A phenylalanine in a surface loop was the landmark of this site, with several side chains of the starting nanobody gathered around it. The target was a Micromonospora protein containing the C-terminal domain of the microcin J25-processing protein McjB.

Target sequence: MATSGMVTLVRRANTAVRLVPGLIRLARGSGLAGVRLAFWTVRARRRVRRQLTRGGLPAVRLPGPPPGTDPDVMHRALRRDRANCLESALVRQRWYAARRISRTIVIGVTAPSAGFHAHAWLDGDTDAEREKMVELLRHPTPATWLS

Starting nanobody (VHH): QVQLVESGGGLVQPGGSLRLSCVASGFIDNFGYLDFMGWFRQAPGKEREGLSRILISETPTTSYSDSVKGRFTISRDNAKNTVYLQMNSLKPEDTAVYYCARALLKFPGFPFYLYWGQGTQVTVSS

Computed backbone of the complex, before any changes:
């Protein structure tokens, strides 16, 4: 890791300033539970990225989300934190598992003549991109998440 | 640091068969990545066309373009460093330079790294 602490501090300060109005709006619309879900979602997404880099899909382990609240909060937090499709699918899979709903991650890729384009989604999603894909593998919900 | 070397090209009559090989060497750290090998071809005056692809995993998944489905078969040996393209029922329009490629699907951000071999000529002519 580079040791450019001043650049890191400036970027962290700018991020915090940009987040405060969003947190106020979220608290007014979804309450403290919404704020807790948004923080959990961002931390989960970042943990997934680290775990995938170190050990791939089998290495992914996530704590359960806070109870209740609107999944739209989670979806907005994922977009705002710029989650890619696999990171988003894994965080959402964990959220559904806490509600004892098992949804499988599906990974697909475009046909060879269309190049190398990949996408990940949950089974049951109405994702238009999946219609262009050849399915490569399925990653079911870990049993330990359903208990 | 990945090198790909194709072999097995040559001259063959229409209806004939050829088996191409691609040996991969060099170090690849594939933790956290999906890893593919595949075959492409480029005929004179045409764009490079993807033909077949295989996921490098314990349960490999294969896919084919419509132009070769049913005639070409991609496979891999147990050592996981060599892939093959078995080409059957060859036609003059299959005449091209055939390239082996390796692609890495990185997470996060889905950046692809694509490594290419130098190509091997396949000529289908009577």
């Amino acid at each position: 890791m580079a040791t450019s602490g001043m650049v890191t501090l400036v970027r962290r300060a700018n991020t915090a300033v940009r987040l405060v109005p969003g947190l106020i709006r979220l608290a007014r619309g979804s309450g403290l539970a919404g704020v807790r879900l948004a923080f959990w979602t961002v931390r989960a997404r970042r943990r997934v990225r680290r775990q995938l880099t170190r050990g791939g899909l089998p290495a992914v382990r996530l704590p359960g989300p806070p109870p209740g609240t609107d999944p739209d909060v989670m979806h907005r937090a994922l977009r705002r934190d710029r989650a890619n499709c696999l990171e988003s699918a894994l965080v959402r899979q964990r959220w559904y598992a806490a509600r004892r709903i098992s949804r499988t991650i599906v990974i697909g890729v475009t046909a060879p003549s269309a190049g190398f384009h990949a996408h990940a989604w949950l089974d049951g999603d109405t994702d238009a991109e999946r219609e262009k894909m050849v399915e490569l593998l399925r990653h079911p919900t870990p049993a330990t998440w359903l208990s | 640091q990945v090198q790909l070397v194709e072999s097995g090209g040559g001259l063959v009559q229409p209806g004939g068969s050829l088996r191409l090989s691609c040996v991969a060497s060099g170090f690849i750290d594939n933790f956290g990545y999906l890893d593919f090998m595949g075959w492409f071809r480029q005929a004179p005056g045409k764009e490079r066309e993807g033909l077949s692809r295989i996921l490098i995993s314990e349960t490999p998944t294969t896919s084919y373009s419509d132009s070769v489905k049913g005639r070409f078969t991609i496979s891999r040996d147990n050592a996981k460093n060599t892939v093959y393209l078995q080409m059957n029922s060859l036609k003059p329009e299959d005449t091209a330079v055939y390239y082996c490629a390796r692609a890495l699907l990185k997470f996060p951000g889905f950046p692809f790294y694509l490594y290419w071999g130098q190509g091997t000529q396949v000529t289908v002519s009577s």

Nothing here was measured: the complexes were predicted, and each effect on binding was computed from the modelled interface. Positions run sequentially along each chain, without an antibody numbering scheme. Every swap was in the binder, and the residues it touched belong to the target.

The first candidate changed G to A at position 32 in CDR1, where the glycine grazed the target's L52, G55 and G56. Predicted affinity decreased, so the starting design remained the running best. The variant could not be placed reliably, which left the cause unclear.

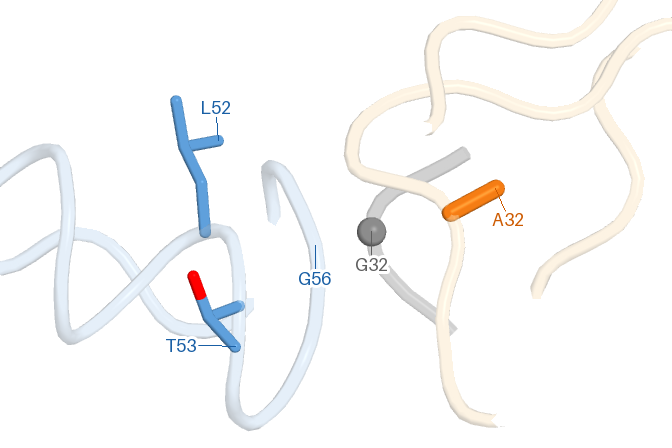
G to A at position 32 near target L52, T53 and G56, with the old side chain gray, the new one orange and target residues blue. Here and below, any dashes link polar atoms that lie close in one sampled model; the text follows the consensus of the predictions, so the two can differ.

Next came two CDR3 swaps, A to G at position 103 and F to Y at position 110. A103 had rested on target F116, and F110 on target A118. The pair was disfavored by the calculation. No dependable pose emerged, and either the lost methyl or the added hydroxyl could have been responsible.

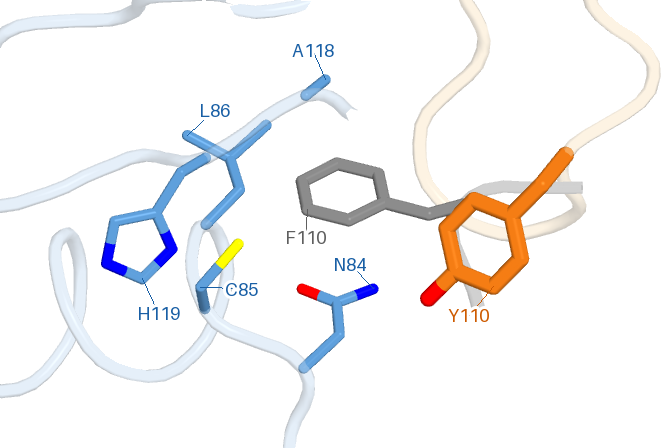
F to Y at position 110 among target N84, C85, L86, A118 and H119.

The third candidate combined F to G at position 31, G to A at position 32 and P to A at position 108. In CDR1, F31 had brushed target T53 and R54, and G32 had brushed L52, G55 and G56. In CDR3, P108 had leaned on target R49. Predicted affinity increased sharply, and all three swaps entered the running best.

A108 now sat against the target's helical L52 and T53, while G31 and A32 made only glancing contact around G56. Binder F107 gained target L57 and L137, and the backbone of binder G109 hydrogen-bonded to target N84. Removing the rigid proline may have let CDR3 settle into the site, although no single swap could be credited.

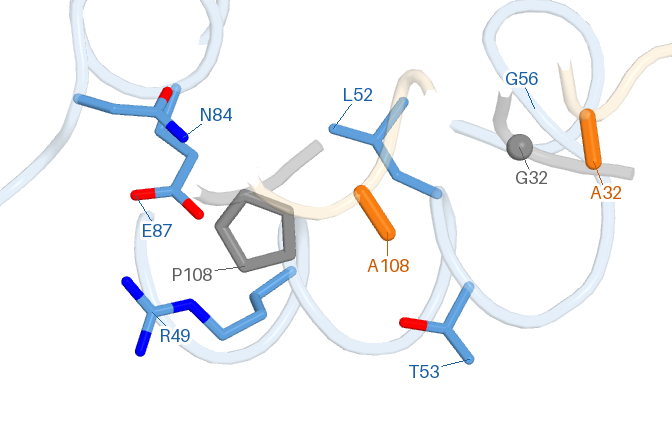
P to A at position 108 and G to A at position 32, with target R49, L52, T53, G56 and N84.

On that background, T to V at position 61 in CDR2 was paired with L to D at position 114 in CDR3. The old residues lay against target L136 and F116, respectively. This candidate was predicted to bind more weakly. V61 kept its contact, but D114 hardly reached F116, and binder F110 lost target A120. A carboxylate was probably a poor substitute for leucine beside an aromatic ring, though the valine may have contributed.

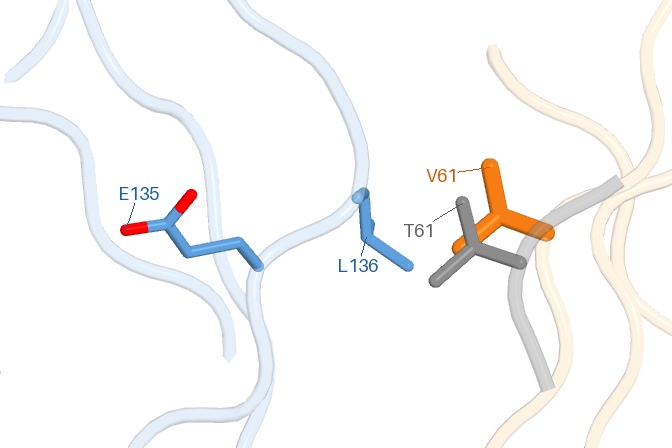
T to V at position 61 beside target E135 and L136.

A to S at position 108 added a hydroxyl to the methyl that met target L52 and T53. The swap was predicted to be very harmful. There was no trustworthy pose to inspect, but the hydroxyl may have had to shed water without finding a hydrogen-bond partner.

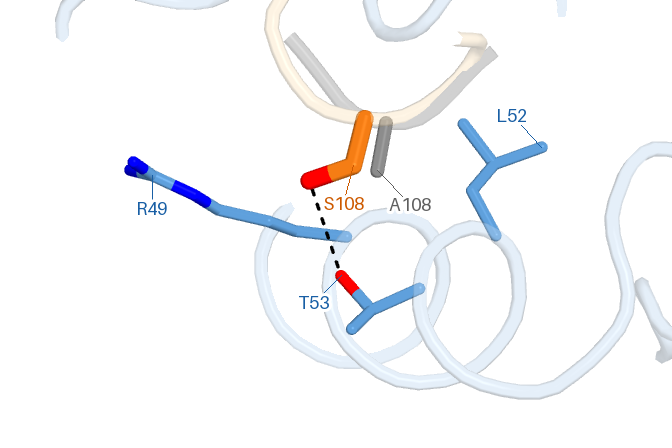
A to S at position 108 beside target R49, L52 and T53.

The sixth candidate carried R to N at position 53, F to Q at position 107 and F to W at position 110. R53, in CDR2, had touched target V109, P112 and F116 and hydrogen-bonded to the backbone of T110 and G115. F107 had covered a hydrophobic patch of target L52, L57, L86, I107 and L137, while F110 had nestled among C85, L86, A118, H119 and A120. The calculation strongly disfavored the combination.

The nanobody adopted a different pose. N53 met target L136 and L137, hydrogen-bonding to the L136 backbone, Q107 only skimmed R49 and N84, and W110 lay on N84, C85 and A118. Disturbing three well-connected side chains at once probably left too little to hold the earlier arrangement.

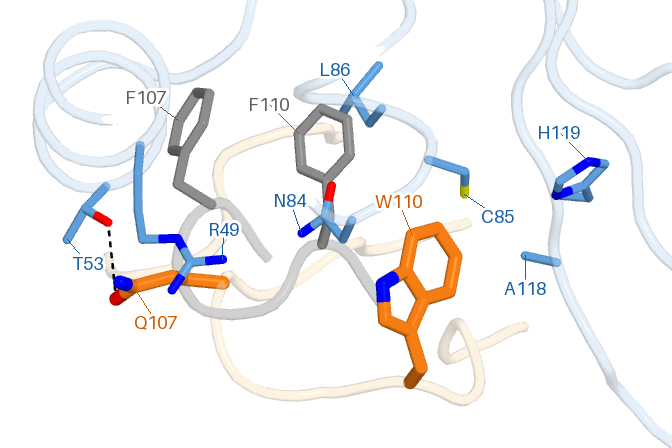
F to W at position 110 and F to Q at position 107 near target R49, N84, C85 and A118, with the old binder overlaid on the new pose.

F to Y at position 110 was then tried alone, on the ring surrounded by target C85, L86, A118, H119 and A120. Predicted affinity decreased steeply. The model found no convincing placement, and since the only difference was a hydroxyl, the pocket probably lacked room or a polar partner at the ring's tip.

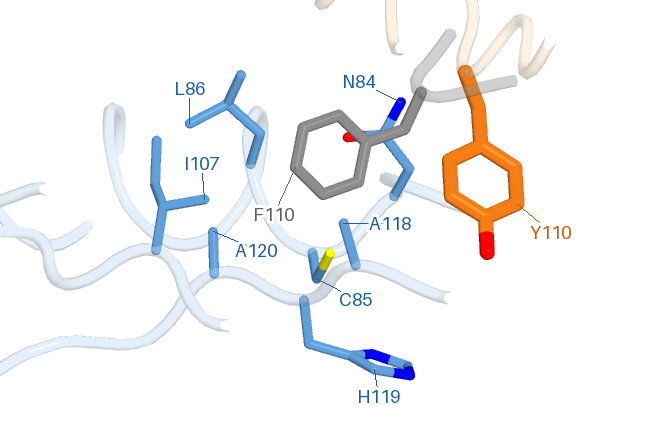
F to Y at position 110 with target C85, L86, I107, A118, H119 and A120.

Another candidate brought together G to E at position 31, L to F at position 105 and L to F at position 114. G31 had lightly touched target G55, G56 and L57, and the two CDR3 leucines had contacted A118 and F116, respectively. It was predicted to bind far more weakly. E31 found no stable partner, both phenylalanines kept the leucines' contacts, and binder F110 lost target A120. The extra bulk may have nudged CDR3 out of place, though the new charge could also have mattered.

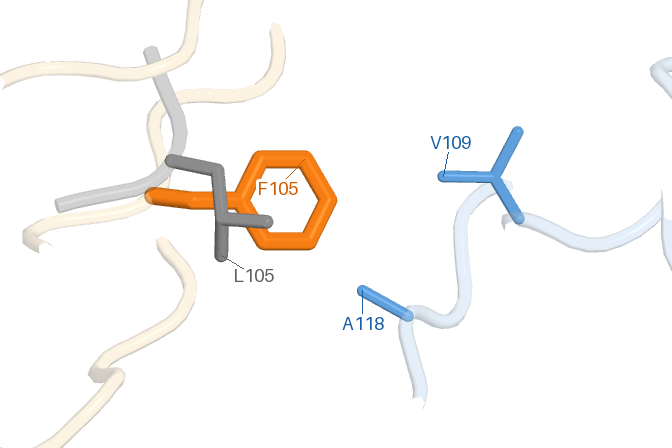
L to F at position 105 near target V109 and A118.

G to D at position 109 replaced the CDR3 glycine whose backbone hydrogen-bonded to target N84. On this background, the swap was heavily disfavored by the calculation. With no reliable pose, there were no contacts to explain why.

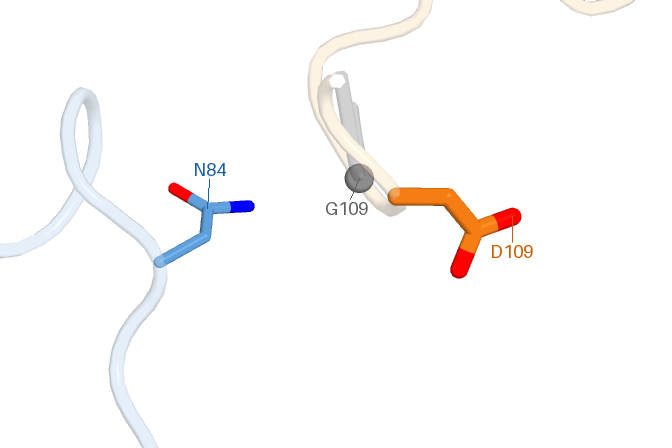
G to D at position 109 beside target N84.

The tenth candidate changed F to M at position 36, a CDR1 residue resting on target L136. The swap was predicted to be helpful and joined the running best. M36 still met L136, while binder T61 stopped packing against it. A flexible hydrophobic chain may have fitted more comfortably than a rigid ring, but the contacts did not account for the gain.

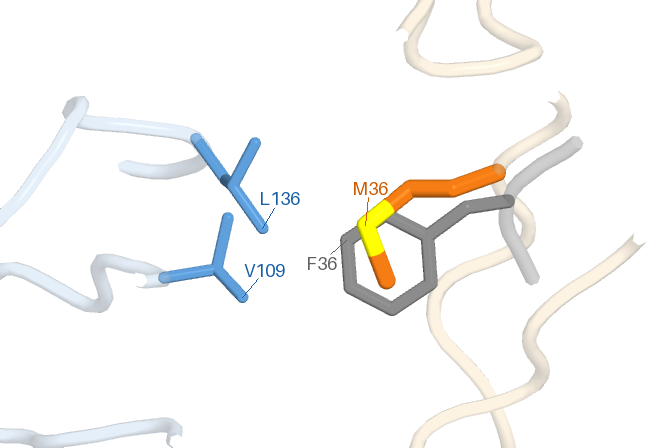
F to M at position 36 near target V109 and L136.

G to P at position 31 then came with F to L at position 107. G31 had skimmed the target from G55 to P58, and F107 had lain across target L57, L86, I107 and L137. The candidate was predicted to bind more tightly, and both swaps were carried forward. P31 now pressed on target G55, L107 kept only L86, and binder R53 lost its contact with F116. Proline may have steadied CDR1 while leucine preserved enough hydrophobic contact, but their effects were not separated.

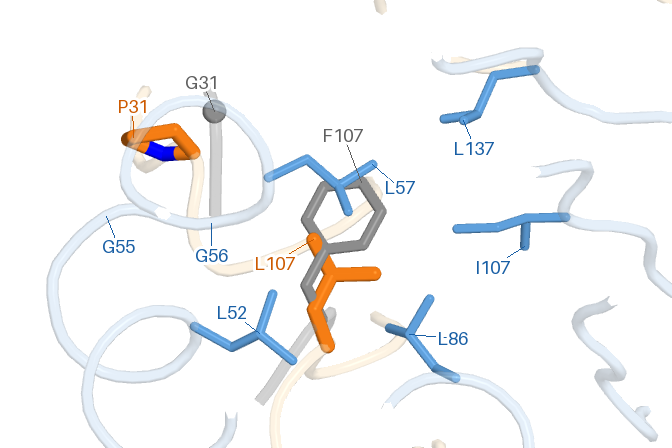
F to L at position 107 and G to P at position 31, with target G55, L57, L86, I107 and L137.

The next pair was F to M at position 110 and L to D at position 114. F110 had occupied its pocket between target C85, L86 and the A118 to A120 strand, and L114 had touched F116. Predicted affinity decreased. M110 kept most of the pocket but missed A120, D114 stayed against F116, and binder R53 regained F116. Looser pocket filling or a charge beside the target's ring could have caused the loss.

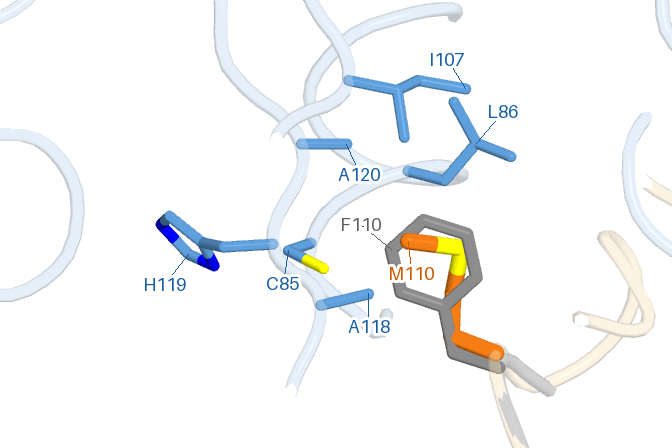
F to M at position 110 among target C85, L86, A118, H119 and A120.

Three beta-branched residues went in together: L to I at position 34, L to V at position 107 and F to I at position 110. L34 in CDR1 had contacted target L137, L107 had met L86, and F110 had filled its usual pocket. The set was predicted to be very harmful. No pose could be trusted, but as every replacement was hydrophobic, shape or backbone preference was a likelier cause than polarity.

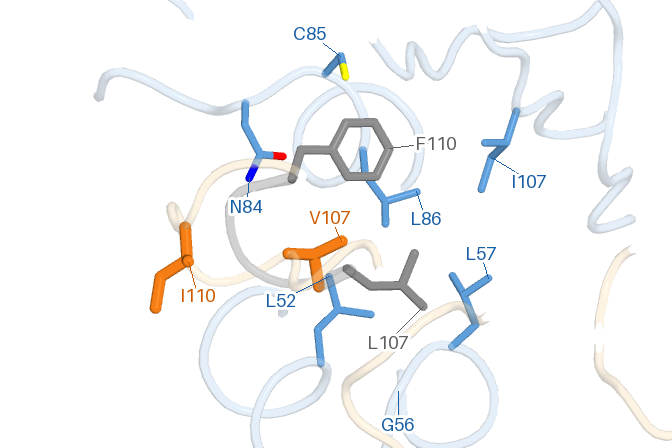
L to V at position 107 and F to I at position 110, near target L52, L57, C85, L86 and I107.

The fourteenth candidate joined G to D at position 109 with F to M at position 110. By now G109 only grazed target R49 and N84, while F110 retained its full pocket. Predicted affinity was essentially unchanged, and the running best stayed as it was.

D109 grazed the same residues, M110 touched target L86, A118 and H119, and the backbone of binder A108 gained a hydrogen bond to N84. Aspartate may have been tolerated this time because position 109 no longer supplied that bond, or because a flexible neighbor let the loop adjust.

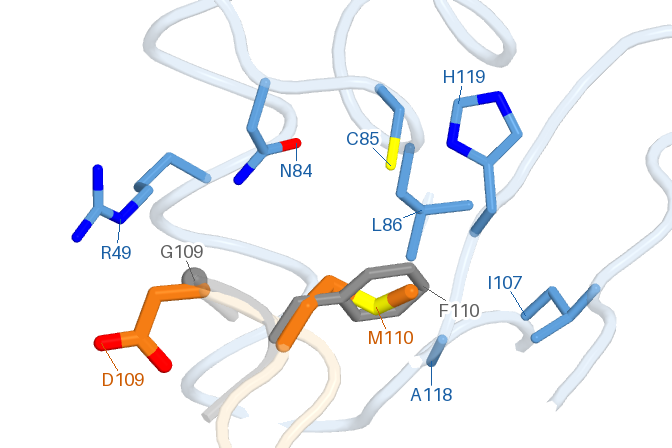
F to M at position 110 and G to D at position 109, with target R49, N84, L86, A118 and H119.

T to A at position 61 was then combined with F to M at position 110 and L to D at position 114. T61 had both touched target L136 and hydrogen-bonded to its backbone, F110 had sat in its pocket, and L114 had lain on F116. The calculation disfavored this candidate. A61 kept the packing without the hydrogen bond, M110 missed A120, and D114 scarcely met F116, although binder R53 regained it. Aspartate at 114 was a recurring suspect, but had not been tested alone.

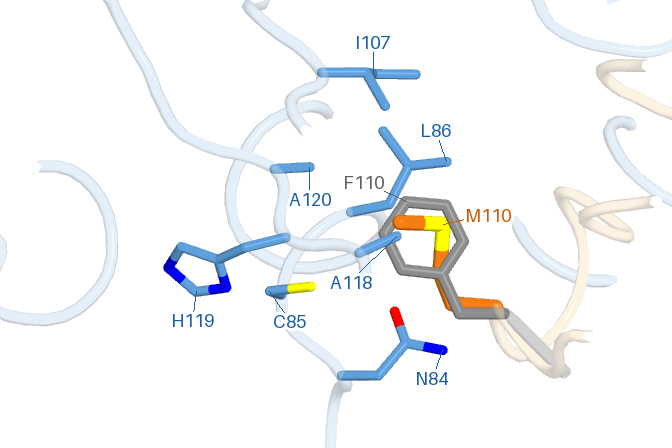
F to M at position 110 beside target N84, C85, L86, A118 and A120.

L to W at position 107 was paired with F to H at position 112. L107 had touched only target L86, whereas F112 in CDR3 had spanned target V109, F116, H117 and A118. The result was a large decrease in predicted affinity. W107 reached target L52, G56, L57, L86, I107 and L137, and binder M36 picked up F116, but H112 held no lasting contact. Losing the phenylalanine's hydrophobic packing plausibly outweighed those gains, although the tryptophan might also have crowded the site.

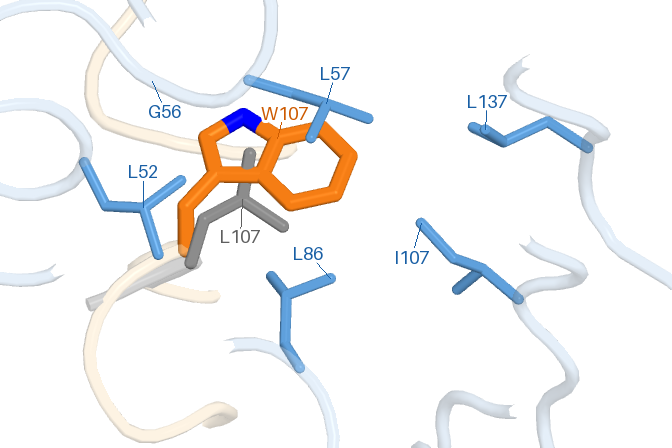
L to W at position 107 among target L52, G56, L57, L86, I107 and L137.

Another candidate made the swaps L to I at position 55 in CDR2 and L to R at position 105. These leucines had rested on target L136 and A118, respectively. It was predicted to bind much more weakly. The complex could not be modelled with confidence. A long, charged arginine facing a small nonpolar residue seemed the likelier problem, without clearing the isoleucine.

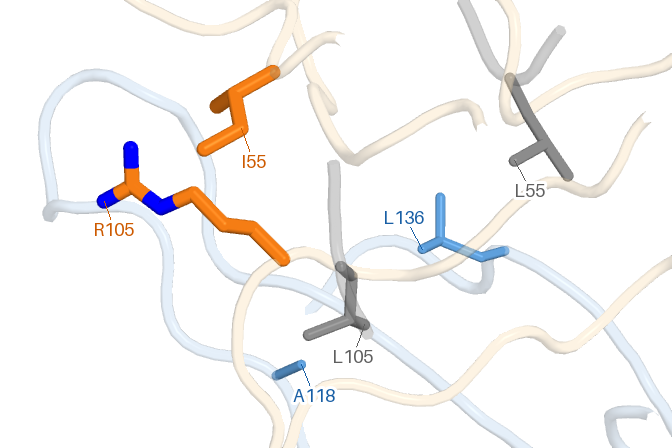
L to R at position 105 and L to I at position 55, with target A118 and L136.

A to R at position 103 came with F to L at position 110. A103 had sat against target F116, and F110 had reached from C85 and L86 across to A118, H119 and A120. Predicted affinity decreased greatly. R103 still touched F116, but L110 met only N84 and L86, and binder F112 lost target V109. Leucine was probably too short to bridge the pocket, and the arginine may have displaced the loop.

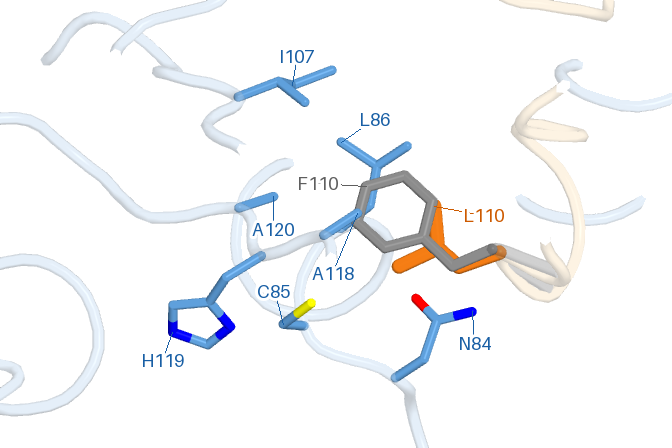
F to L at position 110 with target N84, C85, L86, A118, H119 and A120.

The best design overall was the eleventh candidate: QVQLVESGGGLVQPGGSLRLSCVASGFIDNPAYLDMMGWFRQAPGKEREGLSRILISETPTTSYSDSVKGRFTISRDNAKNTVYLQMNSLKPEDTAVYYCARALLKLAGFPFYLYWGQGTQVTVSS

It carried F to P at position 31 (by way of glycine), G to A at position 32, F to M at position 36, F to L at position 107 and P to A at position 108. It was predicted to bind far more tightly than the starting nanobody, and its interface was modelled with confidence.

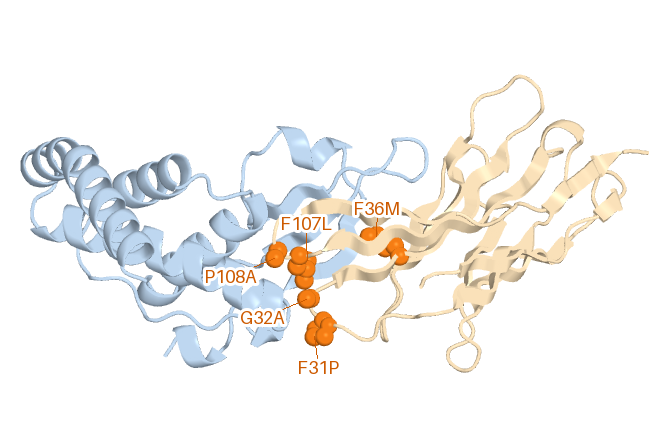
The whole final complex, with the target pale blue, the binder pale orange and side chains that differ from the start as orange spheres.

Against this target, the predictions favored a largely hydrophobic CDR3 built around two phenylalanines. Binder F110 bridged target C85 and L86 to the A118 to A120 strand, and binder F112 covered target V109, F116, H117 and A118. Modest nonpolar side chains filled in around them: A103 and L114 on target F116, L105 on A118, L107 on L86, and A108 on L52 and T53. Framework F40 also met target F116.

Elsewhere, the favored design placed hydrophobic L34, M36 and L55 on target L136 and L137, P31 on target G55, and S63 on target P112 and V134. Its hydrogen bonds went to the target's backbone, from R53 to T110 and from T61 to L136.

The clearest things to avoid, according to the calculation, were the added hydroxyls of serine at binder position 108 and tyrosine at 110. Methionine was the only replacement at 110 predicted to be harmless, and only alongside aspartate at 109, whose own effect depended on context. Charges at 103, 105 or 114, histidine at 112 and beta-branched replacements for the contacting leucines all appeared in disfavored combinations, so they warranted caution without being individually proven costly. Position 107 needed no large aromatic: the best predicted design used a leucine there, despite its smaller footprint.